The target is dihydroorotate dehydrogenase from Gammaproteobacteria.

Target sequence: MYHLIYCTCPDQETAERIARQLISDKLAACVNILPGVSSIYEWQGQIEIAQEHLLLIKSQESLYATIETAIKALHPYQLPEIIAVAIERGSAEYLKWIDSCLSTD

Starting nanobody (VHH) binder, numbered sequentially along the chain: QVQLVESGGGLVQAGGSLRLSCAASGFISSIKTMAWFRRAPGKEREFVAAIKWDGSATFYTDSVKGRFTISRDHAKNTVSLQMNSLRPEDTAVYYCAAWGLWERPSRAKYYWGQGTRVTVSA

The two are predicted to dock like this:
């Protein structure tokens, strides 16, 4: 089962550091980095806004736990956003390319 | 709250080795990860290596894999970077960094050392 994993980062350097590590370790086939994300949340009774970068990580279910461990170690947040969604459908050739990029172990 | 002091930089010939150390003091119970970054002349700071404070995992940028080893001595609150097979392109100021357990979502807290210079001559 293929996964699209979401992770938000505080800046471009953090996003690139995580993305490069995941690619280099064959844990992801591709990582998109989207700048310009405004994250709005409540903290201690106050509405806060943070400017972030969003990672879209293309991988598979079997690698999720390893990806989460790597992100947590490299991420400067105490509770980084790491959420996976199953890819229901994709072009067969693209999905096969994802397989070719990933660790077999 | 956390102070980081690097040492061990210097001049070395290509192919040689150096060992950098970073001592952490202050409110160190808040540290999650320690790392090394470097800045070469005219370039932006780049990630080199990281280690989880509990020692359970290490991470390296591609250009140093197999040559550099990050390790920690929990008893002395130090992190070291053993740099082998050094190349002129490894010439940079090396910074120790740490990031900690910070309660607020979507906020990062970084601690930085002052840096130690490493020069690799051809």
């Amino acid at each position: 089962m293929y996964h699209l994993i979401y992770c938000t980062c505080p800046d471009q350097e953090t996003a690139e550091r995580i993305a490069r590590q995941l690619i280099s370790d064959k844990l992801a086939a591709c990582v998109n980095i989207l700048p310009g994300v405004s994250s709005i949340y409540e903290w201690q009774g106050q509405i806060e806004i943070a400017q972030e970068h969003l990672l879209l990580i293309k991988s598979q279910e079997s690698l999720y736990a390893t990806i989460e461990t790597a992100i947590k170690a490299l991420h400067p947040y105490q509770l980084p956003e790491i959420i996976a969604v199953a890819i229901e459908r994709g072009s067969a050739e693209y999905l096969k390319w994802i397989d070719s990029c990933l660790s077999t172990d | 709250q956390v102070q980081l002091v690097e040492s061990g930089g210097g001049l070395v010939q290509a192919g040689g080795s150096l060992r950098l150390s970073c001592a952490a003091s202050g409110f160190i119970s808040s540290i999650k990860t320690m790392a090394w970054f470097r800045r070469a002349p005219g370039k932006e700071r780049e990630f080199v290596a990281a280690i989880k404070w509990d020692g359970s995992a290490t991470f390296y940028t591609d250009s140093v894999k197999g040559r550099f080893t990050i390790s920690r001595d929990h008893a002395k609150n130090t992190v070291s970077l053993q740099m082998n097979s050094l190349r002129p392109e490894d010439t940079a100021v090396y910074y120790c960094a740490a990031w900690g357990l910070w309660e607020r979502p979507s906020r990062a807290k970084y601690y930085w050392g002052q840096g130690t210079r490493v020069t690799v001559s051809a």

All structures and outcomes described here are computational predictions, and none has been verified experimentally.

The first mutant changes W to F at position 99 of the binder, in CDR3, and is predicted to bind worse than the starting design. W99 rests against target P76, whereas the mutant cannot be placed reliably on the target, so the cause is unclear. The starting design remains the parent sequence, which is replaced only when a mutant outperforms it.

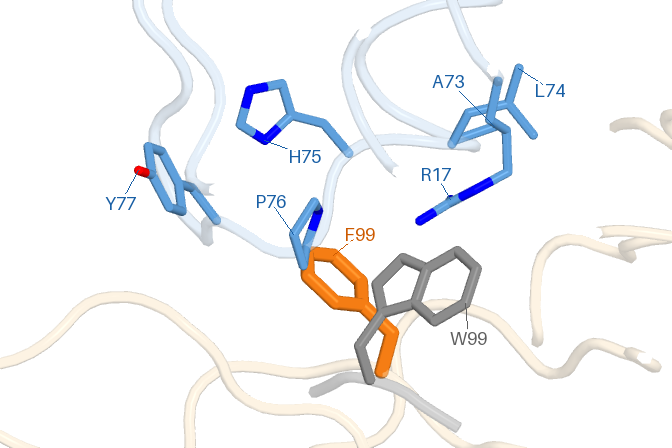
W to F at position 99, overlaid on the parent's pose near target H75 and P76, with the old side chain gray, the new one orange and target residues blue. Throughout, dashed lines are the polar contacts of just the one model drawn; the text counts only contacts that most of the models share.

Mutating R to E at position 104 in CDR3 is predicted to be deleterious. R104 lies against target W43 and forms a salt bridge with target E48. The mutant has no dependable pose, but the charge reversal would remove that salt bridge and probably bring like charges together.

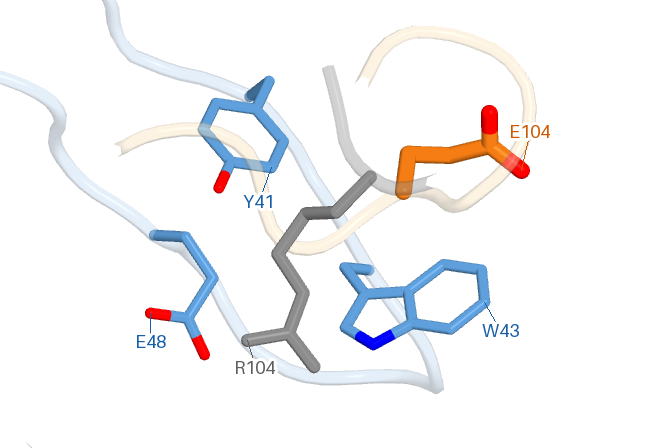
R to E at position 104, with target Y41, W43 and E48.

A mutant with S to G at position 106 in CDR3 underperforms in silico. S106 only grazes target Y41 and A50, and the mutant's binding mode is uncertain. These contacts explain little, although glycine may make the loop more flexible and costlier to order.

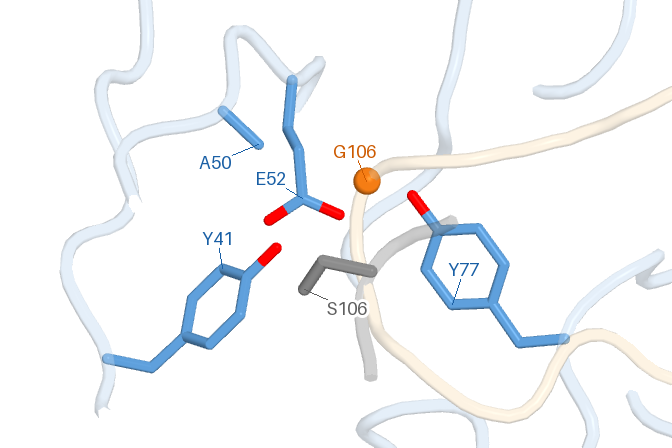
S to G at position 106, with target Y41, A50, E52 and Y77.

Combining A to K at position 50, E to A at position 103 and S to N at position 106 is predicted to diminish binding. In the parent sequence, binder A50 in CDR2 has no consistent contact, E103 leans on target W43, and S106 is marginally engaged. No reliable complex emerges, and the loss cannot be assigned to any one mutation.

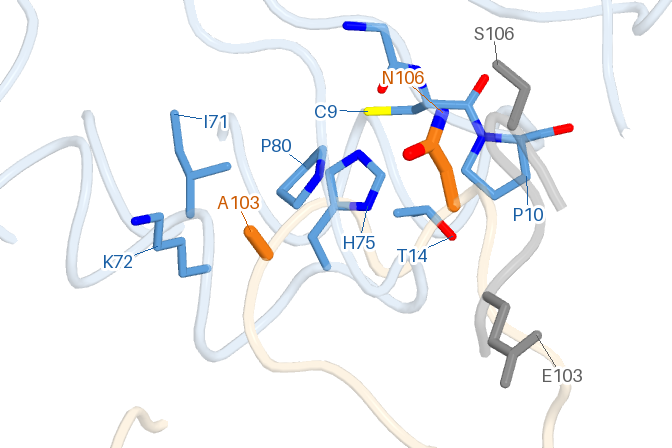
S to N at position 106 and E to A at position 103, overlaid on the parent's pose, with target residues including T8, P10, H75 and P80.

For T to G at position 33 together with E to V at position 103, the predicted effect is negative. T33 in CDR1 does not engage the target steadily in this parent sequence, while E103 touches target W43. The mutant's placement is unresolved, leaving both a looser CDR1 and a poorer fit against W43 as possible causes.

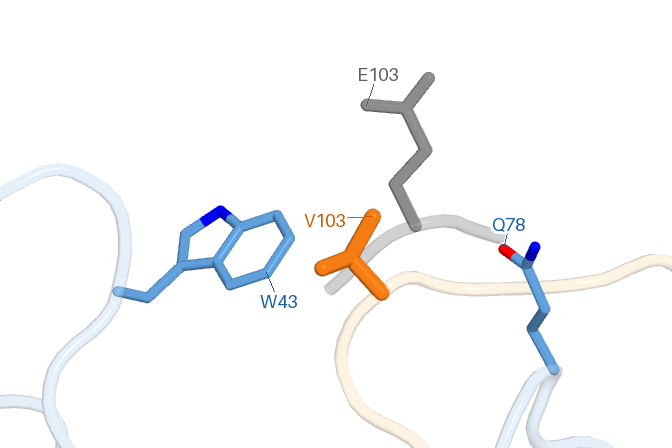
E to V at position 103, overlaid on the parent's pose, with target W43 and Q78.

Changing S to R at position 106 is predicted to boost binding greatly. Where serine only brushes target Y41 and A50, arginine lies along target S39, Y41, A50, E52 and Y77, hydrogen bonds to T8, and forms salt bridges with E52 and E81. The site appears to suit a long side chain that can pass the aromatic rings and deliver a positive charge to acidic residues beyond the reach of serine. This mutant becomes the parent sequence.

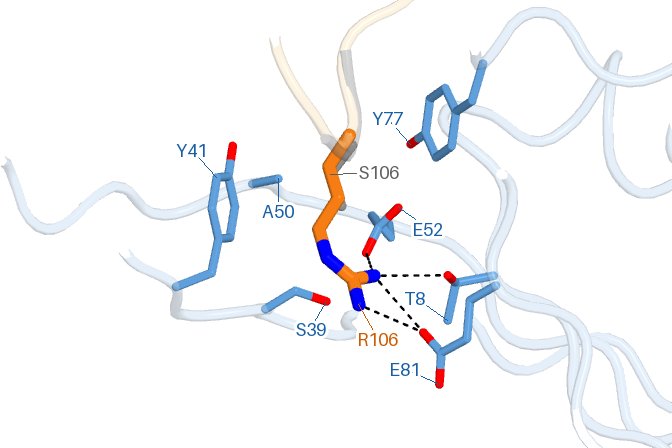
S to R at position 106, with target T8, Y41, E52, Y77 and E81.

The mutation A to I at position 50 is predicted to be deleterious. Binder A50 makes slight contact with target L74, whereas isoleucine reaches target R17. Elsewhere, binder K32 and T33 lose hydrogen bonds to the backbone of target Y77 and A73, respectively, and binder K65 loses its bond to target S24. The branched side chain may push the binder out of its close fit.

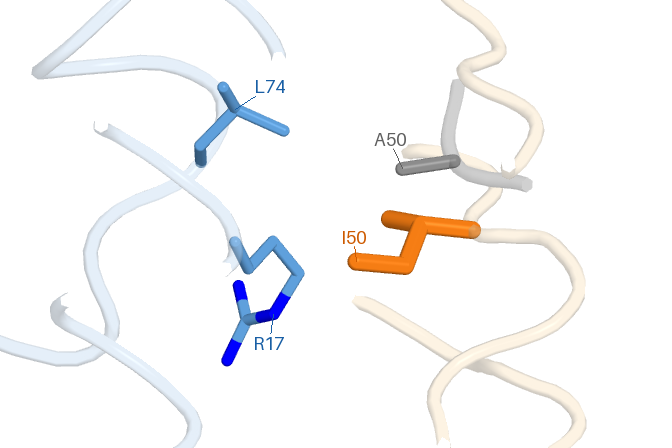
A to I at position 50, with target R17 and L74.

A mutant carrying K to L at position 32 and R to I at position 104 is predicted to bind far worse. Aliphatic side chains can reproduce neither the hydrogen bond from K32 to the backbone of target Y77 nor the salt bridge from R104 to target E48. Either loss could matter, but the mutations are not separated and the mutant gives no trustworthy pose.

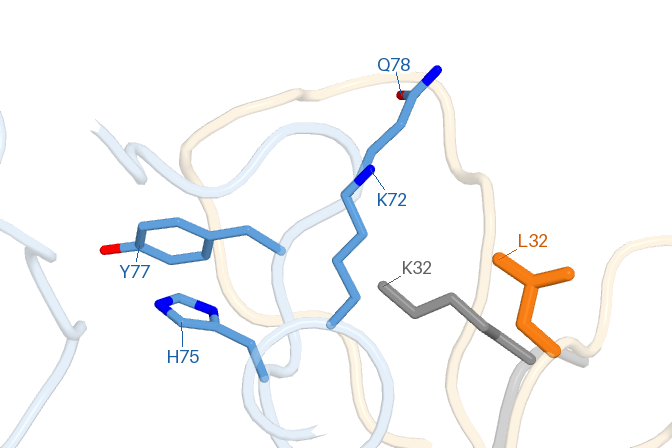
K to L at position 32, with target K72, H75, Y77 and Q78.

With K to L at position 52 and R to E at position 107, the mutant outperforms the parent sequence in silico. Leucine keeps the contact that lysine makes with target A73, and may better suit that small nonpolar residue. R107 hydrogen bonds to target Y41 and the I49 backbone and touches target A50, while E107 merely skims target Y77. A backbone hydrogen bond from binder E103 to target Q78 also disappears. The contacts therefore do not explain the gain, and neither mutation can be credited alone. Both are carried forward.

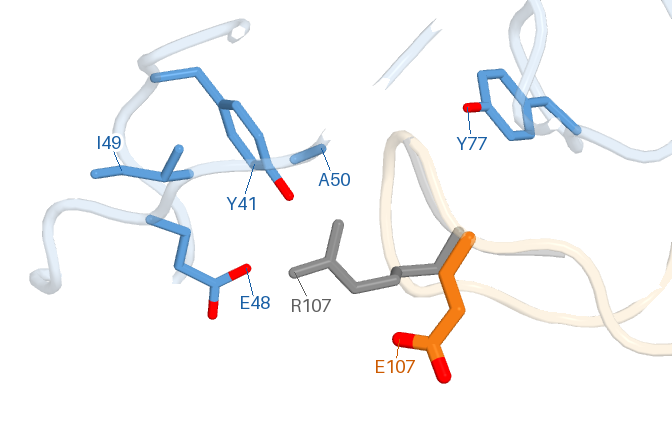
R to E at position 107, with target Y41, I49, A50 and Y77.

Introducing G to F at position 100, R to S at position 106 and Y to F at position 110 has a strongly negative predicted effect. Serine gives up the salt bridges of R106 with target E52 and E81, F110 lacks the hydroxyl available for bonding to target R17, and F100 adds bulk near target P76. The complex is poorly defined, but the earlier comparison of serine and arginine makes position 106 a likely contributor.

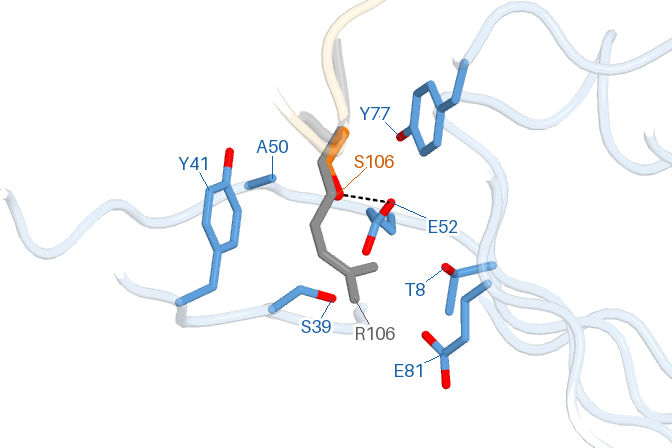
R to S at position 106, with target T8, Y41, E52, Y77 and E81.

The combination of T to R at position 33, F to Y at position 59 and A to L at position 108 underperforms by a wide margin in silico. In the parent sequence, T33 hydrogen bonds to the backbone of target A73, F59 covers target Q21, A70, A73 and L74, and A108 sits against target P10 and P76. Larger residues at 33 or 108 may crowd these sites, although the mutant yields no reliable structure to confirm this.

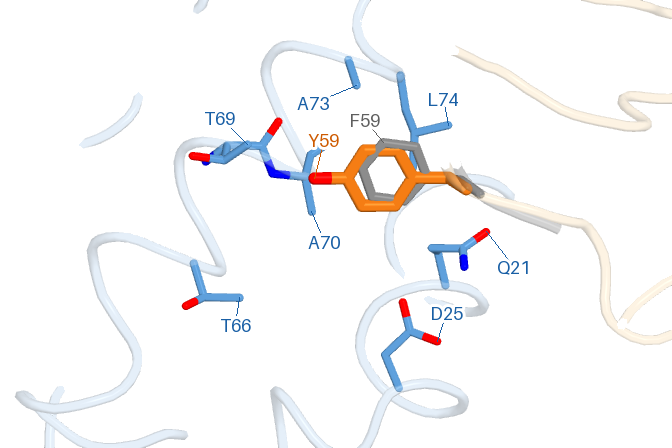
F to Y at position 59, with target Q21, A70, A73 and L74.

On its own, R to M at position 104 is predicted to diminish binding. Methionine still touches target E48 but cannot form a salt bridge with it, and the contact with target W43 is gone. Taken with the glutamate mutant, this suggests that the position needs positive charge as well as length.

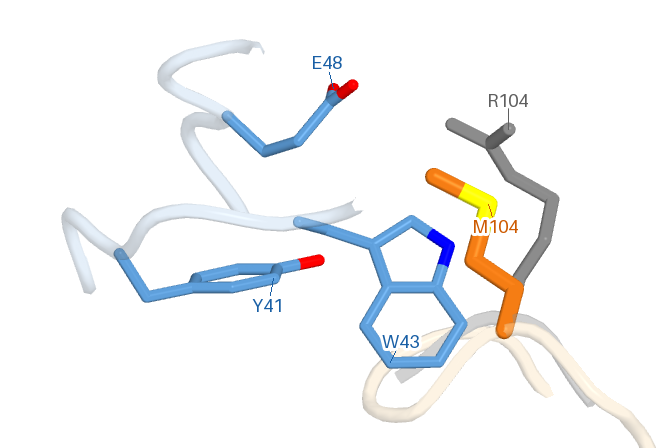
R to M at position 104, with target Y41, W43 and E48.

The mutation F to S at position 59 in CDR2 is predicted to be highly deleterious. The phenyl ring spans target Q21, A70, A73 and L74, of which serine retains only L74, and binder T33 loses its hydrogen bond to the backbone of target A73. A broad ring probably covers this helical surface and helps hold neighboring contacts in place.

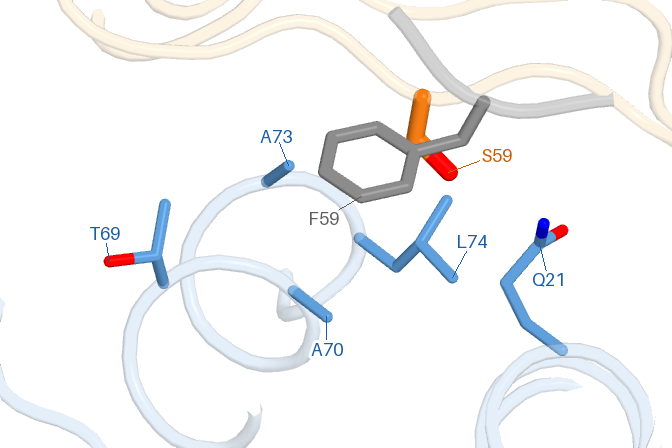
F to S at position 59, with target Q21, A70, A73 and L74.

A mutant with G to Y at position 100 is predicted to bind worse. Tyrosine, like glycine, hardly contacts target P76. Binder D62 and W99 gain contacts with target S24 and R17, respectively, but W99 loses its hydrogen bond to the target H75 backbone, A108 leaves target P10, and Y110 no longer bonds to target R17. The ring seems to disturb CDR3 while adding little of its own.

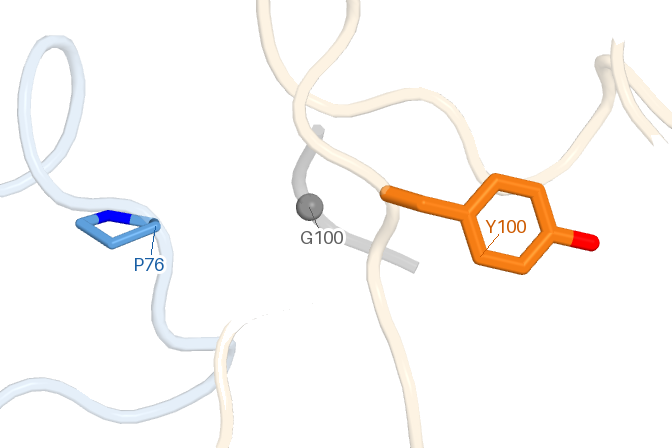
G to Y at position 100, with target P76.

Pairing R to S at position 106 with A to P at position 108 is predicted to diminish binding sharply. Serine hydrogen bonds to target Y41 and E48, but the salt bridges with target E52 and E81 are lost. Proline keeps the contact of alanine with target P10 and loses that with P76, while binder W102 settles against target P76 and Y77. The new contacts apparently cannot replace those of arginine, though proline may share responsibility.

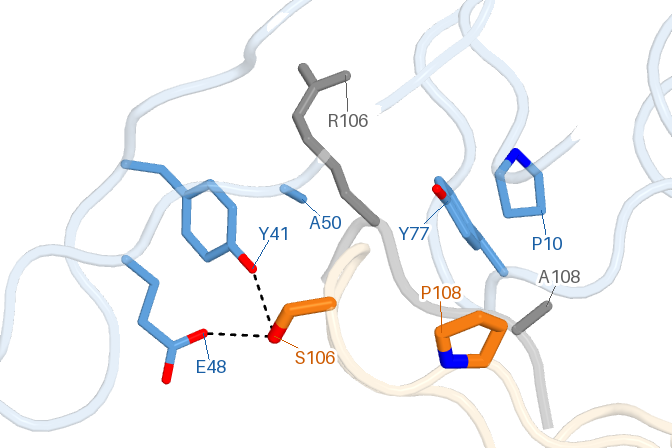
R to S at position 106 and A to P at position 108, with the parent overlaid on the mutant's pose near target P10, Y41 and E48.

For P to A at position 105 plus R to Y at position 106, the predicted effect is large and negative. P105 contacts target Y41 and W43 and makes a backbone hydrogen bond to Y41; alanine keeps W43 but bonds instead to the backbone of target Q78 and L79. Tyrosine meets target Y41 and Y77 without pairing with E52 or E81, and binder K65 gains a bond to the target S24 backbone. Aromatic contact seems a poor substitute for charge at 106, although the change at 105 may also contribute.

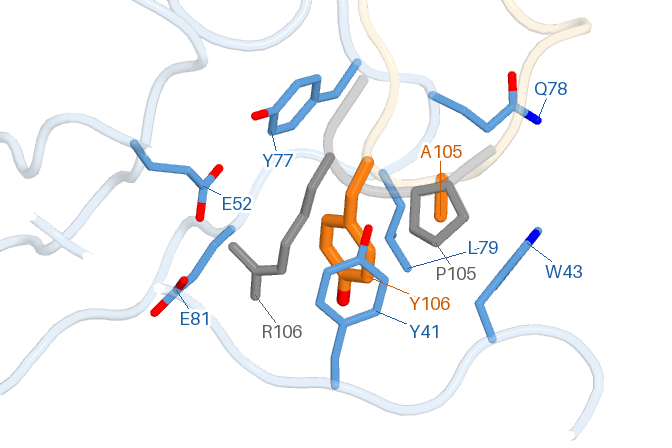
R to Y at position 106 and P to A at position 105, with target Y41, W43, E52, Y77 and E81.

Together, L to M at position 52, F to Y at position 59 and W to F at position 99 are predicted to be beneficial. Methionine stays against target A73. Tyrosine retains target Q21, A70 and A73, gives up L74, and adds a hydrogen bond to the A70 backbone, presumably through its hydroxyl. F99 still lies on target L74, H75 and P76 but lacks the bond that tryptophan makes to the H75 backbone, while binder G100 gains a main-chain hydrogen bond with target P76.

All three mutations enter the parent sequence, and their individual effects are unknown. Those at 59 and 99 also occur in earlier mutants that underperform in silico, so the surrounding sequence appears to matter.

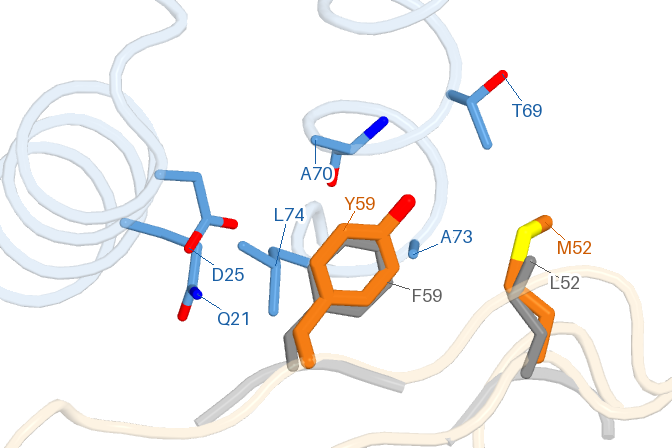
F to Y at position 59 and L to M at position 52, with target Q21, A70, A73 and L74.

With F to V at position 99, the mutant is predicted to bind much worse. Of target L74, H75 and P76, valine reaches only P76. Binder L101 picks up a contact with target Q78, but the main-chain bond between binder G100 and target P76 is lost. Valine is probably too short to fill the space occupied by the ring and support the adjacent loop.

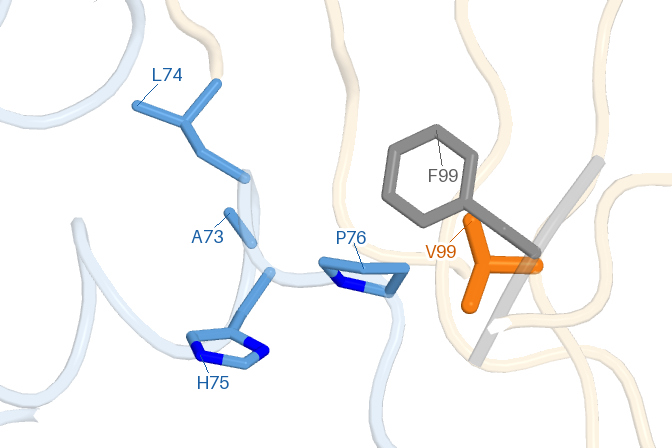
F to V at position 99, with target A73, L74, H75 and P76.

A mutant with T to N at position 33 underperforms in silico. Asparagine preserves the hydrogen bond to the target A73 backbone but not the packing of threonine against that residue. Binder R45 gains a salt bridge with target E13, and binder Y59 and L101 reach target T69 and Q78, respectively. However, binder G100 and Y110 lose their hydrogen bonds to target P76 and R17, and A108 separates from target P10. The compact, branched threonine may help seat the binder so that these CDR3 contacts can form, and it is retained.

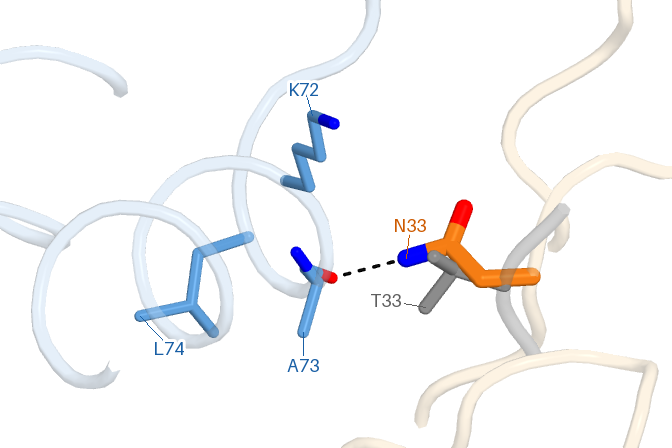
T to N at position 33, with target K72, A73 and L74.

The best design overall carries K to M at position 52, F to Y at position 59, W to F at position 99, S to R at position 106 and R to E at position 107. It is predicted to bind far better than the starting design, and its interface is modelled with confidence.

Final sequence: QVQLVESGGGLVQAGGSLRLSCAASGFISSIKTMAWFRRAPGKEREFVAAIMWDGSATYYTDSVKGRFTISRDHAKNTVSLQMNSLRPEDTAVYYCAAFGLWERPREAKYYWGQGTRVTVSA

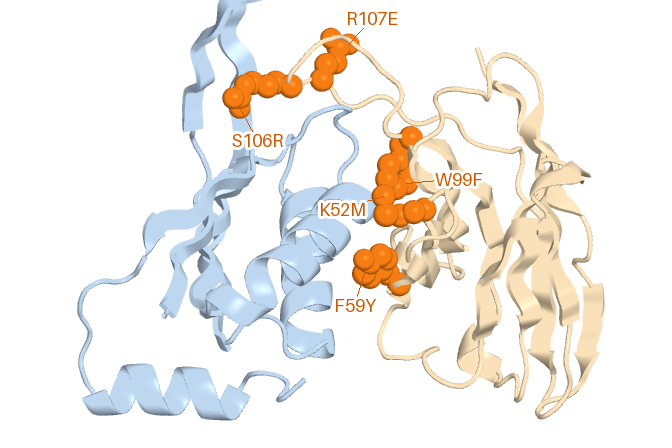
The whole final complex, with the target pale blue, the binder pale orange and side chains that differ from the start shown as orange spheres.

Against this target, the predictions most clearly favor arginine at binder position 106, where it runs past target Y41 and Y77 to pair with E52 and E81. They also favor arginine at 104, facing target W43 and E48, with the intervening P105 resting on target Y41 and W43. The preference for positive charge is local, since the best design does without it at 52 and 107.

Aromatic rings are favored at binder position 59, over target Q21, A70 and A73, and at 99, over target L74, H75 and P76. Around them, the modelled interface keeps compact binder residues at T33, A50, G100 and A108, and a nonpolar side chain at 52. Binder K32 bonds to the target backbone, F37, F47 and Y110 meet target R17, and D62 and K65 engage the patch formed by target S24 and D25.

The predictions disfavor removing the positive charge at 104 or 106, replacing the rings at 59 or 99 with small side chains, and adding bulk at 50 or 100. They favor keeping the existing hydrogen bonds to the target backbone from A73 to Y77 largely intact, because new contacts elsewhere often fail to offset their loss.